Side-chain replacements in a minibinder against a bacterial aldolase/epimerase domain

The target is a bacterial dihydroneopterin aldolase/epimerase domain-containing protein.

Target sequence: MRILIEDLTFETILGILPHERTTPQRIRIDCAINYVYSDEQFINYADVASEIVRIMNDARFELIETALNVLASALKERFPLIDGLDLSIRKPDILPYCTVGVQQNFSF

Starting binder sequence: SSPAKLLLIAAKQFDKDFAEILKPKLEKFFEENEDYDSVGNAFMYIKNYTKEAKENGEELTEEDAEEIIEYLKQ

Here is the predicted structure of the unmutated complex.
Amino acid sequence: MRILIEDLTFETILGILPHERTTPQRIRIDCAINYVYSDEQFINYADVASEIVRIMNDARFELIETALNVLASALKERFPLIDGLDLSIRKPDILPYCTVGVQQNFSF
Amino acid sequence: SSPAKLLLIAAKQFDKDFAEILKPKLEKFFEENEDYDSVGNAFMYIKNYTKEAKENGEELTEEDAEEIIEYLKQ
């Protein structure tokens, strides 16, 4: 089974630039979750989305690459049924003419 | 809740008993350092520290937890 969490959008501290360390910016996270479905066990995608937001706000990441690795480790720990994650984090407002971001795939 | 719980996940992945040793030290650290702004780097440091110890068959102790806290204070 594959859960899709698309366009998870919120403001948080992310980046190395001086203004990024003090001013929340809008980010967009896409998350796709591979897991084995059963009648007795499931993943609550609302809880996954909430956990992503909480981790991003708690950690105040500098690098997107670090954020992706930390999210993957923390989500696997909280939701053991996860077999794979596709994660991306984008900064839609950092450049006037494009959206930039980093994406990574994780297998467990 | 918050940053200490996140960092304990890094240790629990490889050594649950060590995570219990580290827990009170992390809780105290964040009580004393509320403005700590390197949680992501701390997570990766703790993860790599515990992973390498497990791969080498090393037992993690109170002294290792103190070394981790000293790294975070830098």

All structures and binding changes here come from a prediction model's assessment of each variant's interface, not from measurement.

Problem. What does Leu6Val/Phe43Leu do to the starting binder, the first parent?

Solution. Predicted affinity decreases sharply, and the model cannot place the variant reliably. In the parent, Leu6 in helix 1 rests against target Ile55 and Val70, and Phe43 in helix 3 against target Val70 and Ser73. Smaller side chains probably cover this largely nonpolar patch poorly.

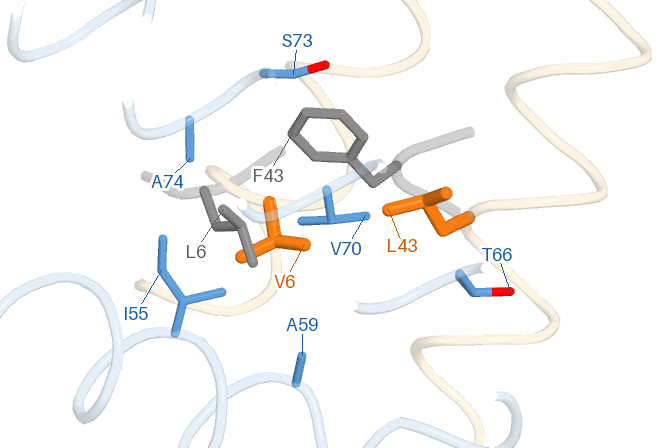
Leu6Val/Phe43Leu near target Ile55, Val70 and Ser73, with old side chains gray, new ones orange and target residues blue. Throughout, dashed lines are the polar contacts of just the one model drawn; some don't hold up in repeat predictions, and the text doesn't count them.

Problem. How does Phe14Val/Ala42Pro compare with the same parent?

Solution. It is far less likely to bind, by the model, and its position is uncertain. Neither original residue steadily touches the target, so the fold may suffer: proline disrupts helices, and valine could leave a cavity.

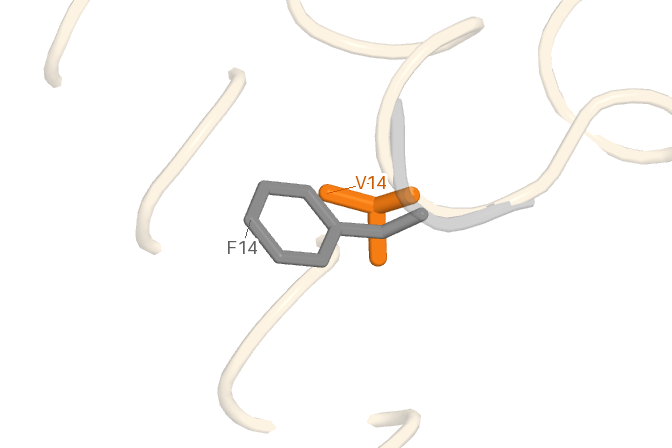
Phe14Val, overlaid on the parent's pose, with no target residue nearby.

Problem. What follows from Leu6Trp/Val39Arg/Phe43Trp?

Solution. Predicted binding is greatly reduced, with no dependable pose. Two tryptophans may crowd target Val70, while arginine puts a charge where the binder's loop residue Val39 meets nonpolar target Ala59.

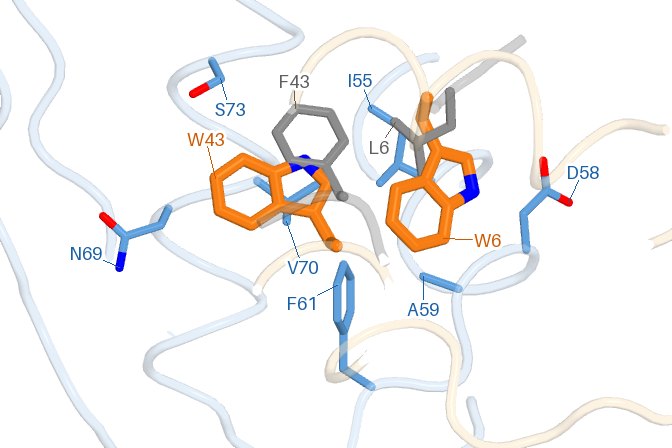
Leu6Trp/Phe43Trp near target Ile55, Val70 and Ser73.

Problem. What about Ser2Ala/Leu6Glu/Val39Arg?

Solution. The predicted effect is strongly negative, and placement is unreliable. Binder Ser2 only grazes target Arg54 and Asp58, so the likelier cause is charge facing target Ile55, Val70 and Ala59.

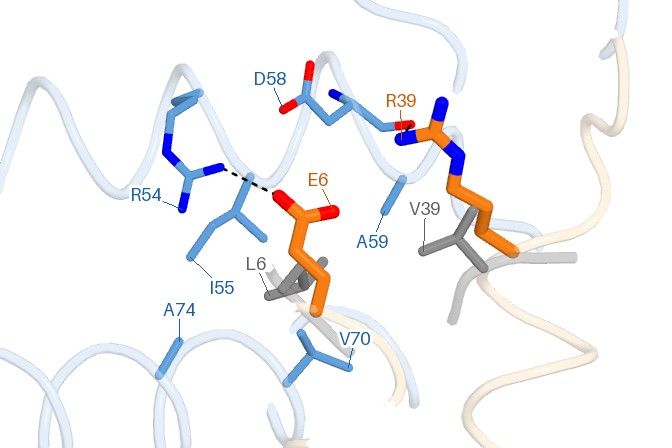
Leu6Glu/Val39Arg near target Ile55, Ala59 and Val70.

Problem. How does Ile9Met/Phe43Tyr fare?

Solution. Predicted binding is essentially unchanged, so the parent stays. Methionine retains isoleucine's packing against target Ala74 and Glu77. Tyrosine keeps the ring contacts and adds hydrogen bonds to target Ser73 and the Ala74 backbone. Binder Leu6 loses target Val70, perhaps offsetting those gains.

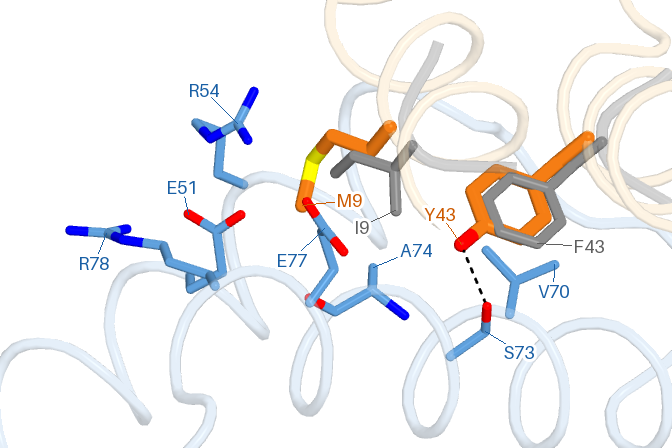
Ile9Met/Phe43Tyr near target Val70, Ser73, Ala74 and Glu77.

Problem. What is the effect of Leu6Tyr/Lys12Arg?

Solution. The variant is predicted to bind more weakly, without a trustworthy pose. Arginine preserves the charge of Lys12, which merely brushes target Glu77. Suspicion falls on tyrosine, bulkier and more polar than the leucine facing target Ile55 and Val70.

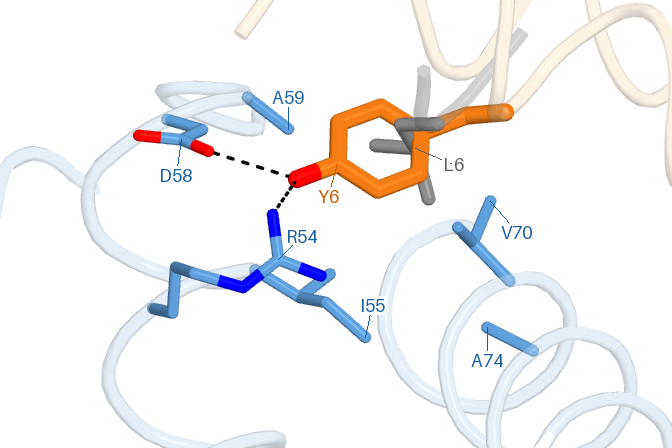
Leu6Tyr near target Ile55 and Val70.

Problem. How does the binder respond to Glu20Ala/Met44Asp?

Solution. Predicted affinity decreases. Position 20, in helix 2, makes no lasting contact either way. Met44 lies against target Asn69, whereas aspartate, perhaps too short, only skims target Thr66. Binder Lys47 also loses its hydrogen bond to target Ser73.

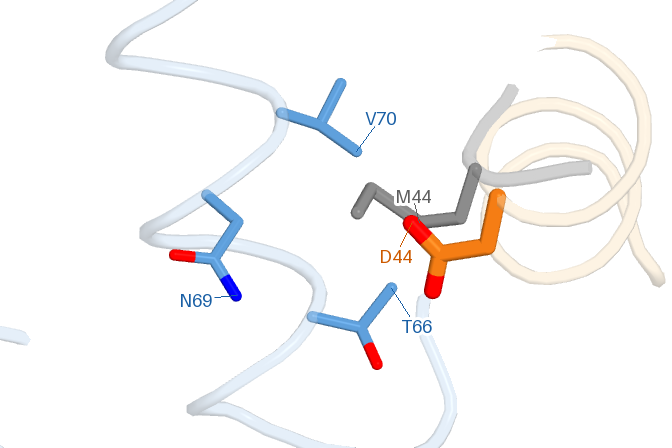
Met44Asp near target Thr66 and Asn69.

Problem. What happens with Ile9Tyr/Phe43Leu?

Solution. The model finds binding much less likely and settles on no convincing pose. Tyrosine may be too large for isoleucine's place against target Ala74 and Glu77, and leucine again removes the ring from target Val70.

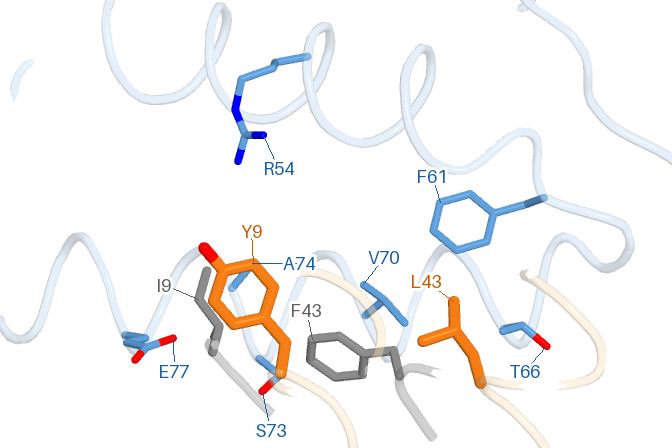
Ile9Tyr/Phe43Leu near target Val70, Ala74 and Glu77.

Problem. What does Pro3Leu/Gln13Met/Phe43Tyr do?

Solution. This variant is predicted to bind more tightly and becomes the parent. Leu3 reaches target Asp58, which proline did not, while position 13 stays marginal. Tyr43 covers target Val70 and hydrogen-bonds to Ser73. Binder Lys12 gains a salt bridge with target Glu77, though binder Met44 and Lys47 lose their contacts with target Asn69 and Ser73, respectively. Since Phe43Tyr also appeared in a neutral variant, it cannot be credited alone.

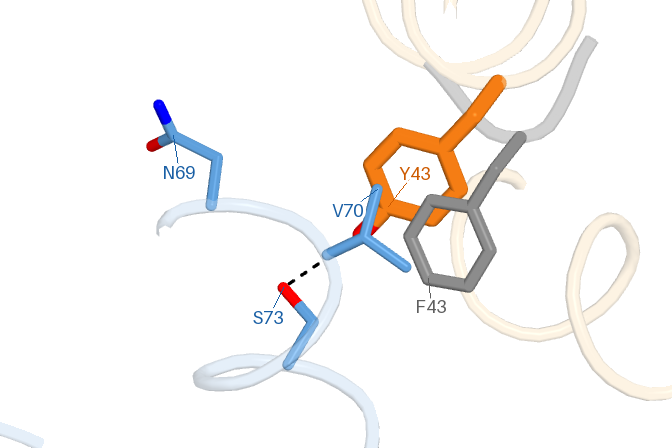
Phe43Tyr near target Asn69, Val70 and Ser73.

Problem. How does Leu3Asp/Tyr43Leu compare with this parent?

Solution. Predicted affinity decreases steeply, leaving the pose in doubt. Aspartate may repel target Asp58, and leucine offers neither a ring for target Val70 nor a hydroxyl for Ser73.

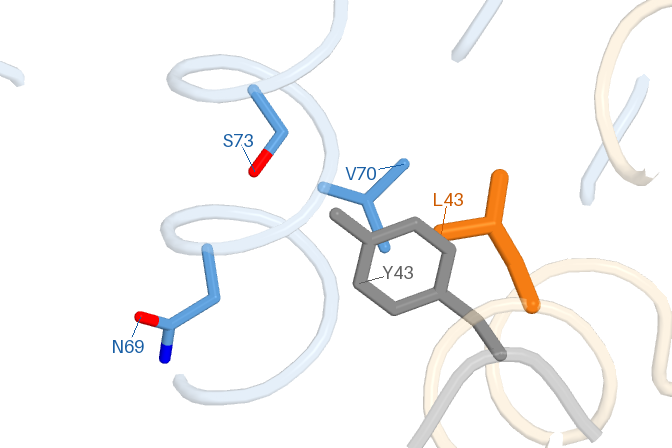
Tyr43Leu near target Val70 and Ser73.

Problem. What results from Leu6Asn/Asp37Glu/Gly40Thr?

Solution. The variant is predicted to bind far more weakly and cannot be placed with confidence. Asparagine brings polarity to target Ile55 and Val70. In the binder's loop, lengthening Asp37 may misalign its salt bridges with target Arg21 and Arg60, and threonine may not fit where glycine skirts target Phe61 and Thr66.

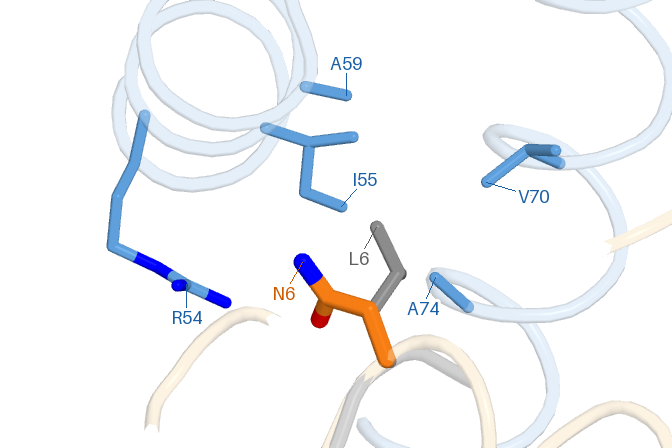
Leu6Asn, overlaid on the parent's pose, near target Ile55 and Val70.

Problem. And Leu6Ala/Ile9Val/Asp37Glu?

Solution. Predicted binding is heavily reduced, with no reliable pose. Shortening both helix 1 side chains probably leaves gaps over target Ile55, Val70 and Ala74, and glutamate may again disturb the salt bridges.

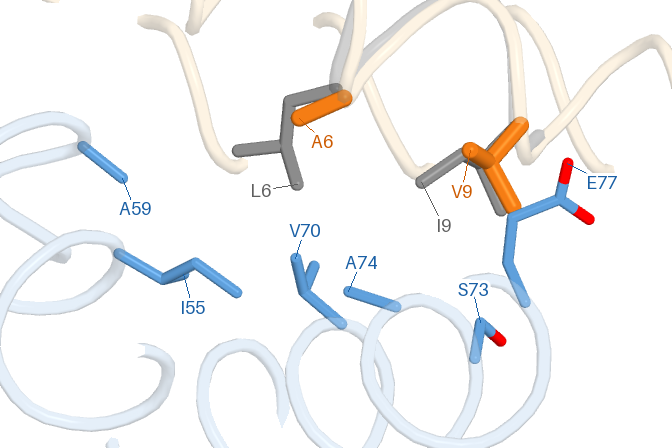
Leu6Ala/Ile9Val, overlaid on the parent's pose, near target Ile55, Val70 and Ala74.

Problem. What does Val39Ile/Met44Glu change?

Solution. Predicted binding is improved, and both replacements carry forward. Isoleucine keeps valine's contact with target Ala59, perhaps filling the space better. Met44 rests on target Thr66 in the parent, while glutamate only lightly touches Thr66 and Asn69. The contacts do not explain the gain, but position 44 can evidently carry a negative charge.

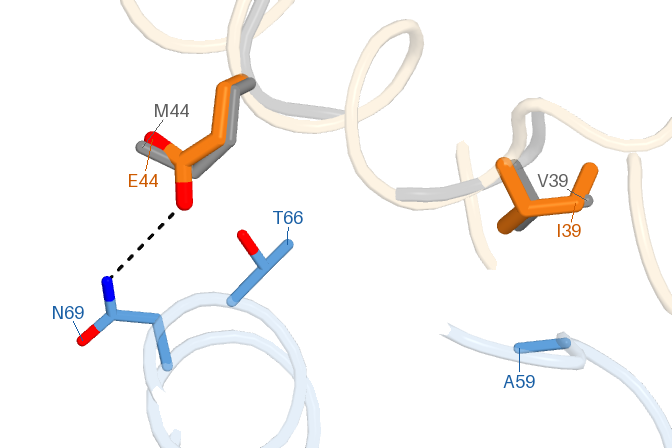
Val39Ile/Met44Glu near target Ala59, Thr66 and Asn69.

Problem. How does Leu3Val/Asp37Ser/Gly40Ala affect this parent?

Solution. The predicted effect is large and negative, and the pose is unresolved. Serine cannot form salt bridges with target Arg21 and Arg60. Valine may fall short of target Asp58, and alanine may crowd the binder's loop.

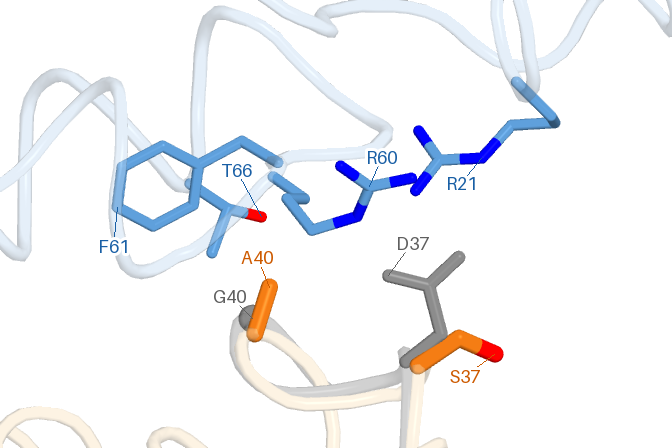
Asp37Ser/Gly40Ala near target Arg21, Arg60, Phe61 and Thr66.

Problem. What comes of Phe14Val/Tyr49Arg?

Solution. By the model, this variant is much less likely to bind and has no clear pose. Neither aromatic residue holds a steady target contact, so they may instead support the binder's fold.

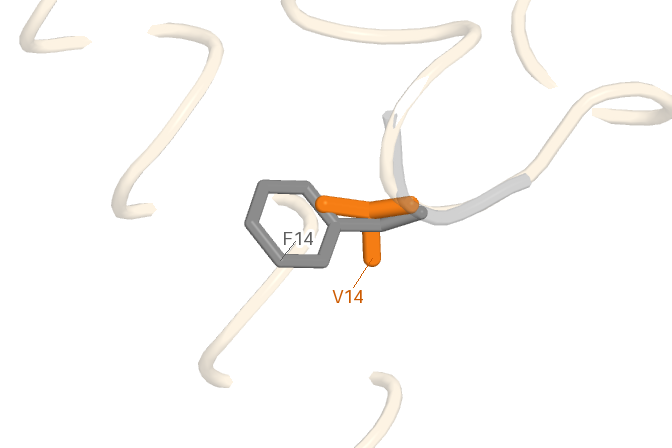
Phe14Val, with no target residue nearby.

Problem. What does Ser2Ala/Ile9Ala/Tyr43Phe do?

Solution. Predicted affinity decreases. Position 2 remains peripheral, but Ala9 keeps only target Glu77, giving up Ser73 and Ala74. Phe43 still packs but cannot hydrogen-bond to target Ser73, and binder Lys12 loses its salt bridge. A restored hydrogen bond from binder Lys47 to target Ser73 apparently does not compensate.

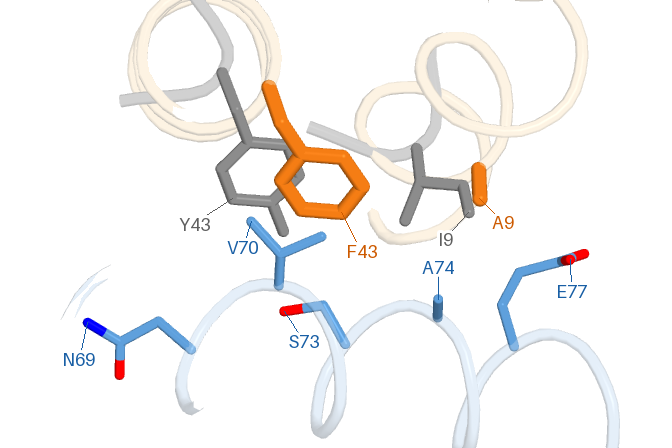
Ile9Ala/Tyr43Phe near target Val70, Ser73, Ala74 and Glu77.

Problem. How does Lys12Gly/Asp37Phe/Tyr43Asp fare?

Solution. Predicted binding is drastically reduced, and the model finds no credible placement. The replacements remove the charged partners of target Glu77, Arg21 and Arg60, and put a charge beside target Val70. Any of these could contribute.

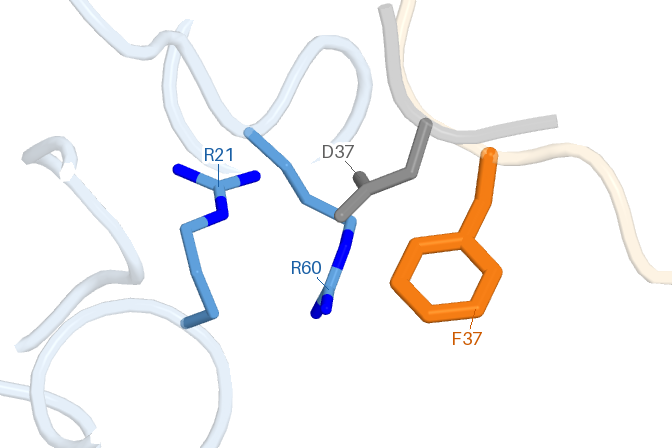
Asp37Phe, overlaid on the parent's pose, near target Arg21 and Arg60.

Problem. What is the effect of Glu34Pro/Ala42Glu/Leu72Phe?

Solution. Predicted affinity increases, and the variant is kept. None of these positions steadily contacts the target before or after, so the effect is probably indirect: proline might stiffen its loop, or phenylalanine settle helix 4. Binder Ser2 now packs against target Asp58, and Leu3 shifts to target Ala59. Binder Asp37 adds packing with target Arg60 but loses its salt bridge to Arg21.

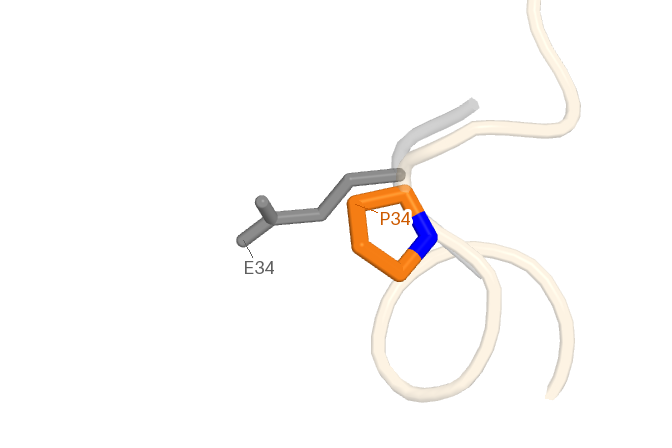
Glu34Pro, with no target residue nearby.

This variant is the best overall, with a confidently modelled interface and much tighter predicted binding than the start. It carries Pro3Leu/Gln13Met/Glu34Pro/Val39Ile/Ala42Glu/Phe43Tyr/Met44Glu/Leu72Phe.

Final binder sequence: SSLAKLLLIAAKMFDKDFAEILKPKLEKFFEENPDYDSIGNEYEYIKNYTKEAKENGEELTEEDAEEIIEYFKQ

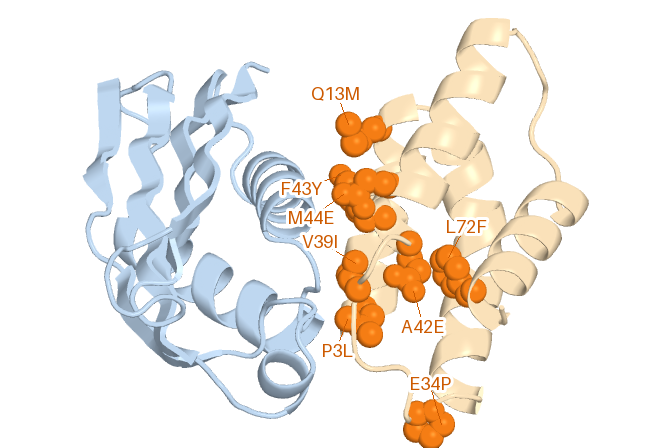
The final complex, with the target pale blue, the binder pale orange and side chains that differ from the start as orange spheres.

Because replacements always came in groups, preferences at single positions are inferences. The predictions favor nonpolar cover for target Ile55, Ala59, Val70 and Ala74: leucine at binder positions 3 and 6, isoleucine or perhaps methionine at 9, and isoleucine at 39, whose backbone also hydrogen-bonds to target Ala59 and Glu62. Position 43 suits phenylalanine or tyrosine over target Val70, with tyrosine adding a hydrogen bond to Ser73.

Around this patch, the predictions favor polar partners. Binder Asp37 and Lys12 form salt bridges with target Arg60 and Glu77, while binder Ser2, Ser38 and Glu44 hydrogen-bond to target Asp58, Arg21 and Thr66, respectively. They argue against replacing the binder's Leu6, Phe14, Asp37 or Gly40, and against shrinking Ile9, removing the ring at 43, introducing proline into helix 3 or placing charge against the nonpolar patch.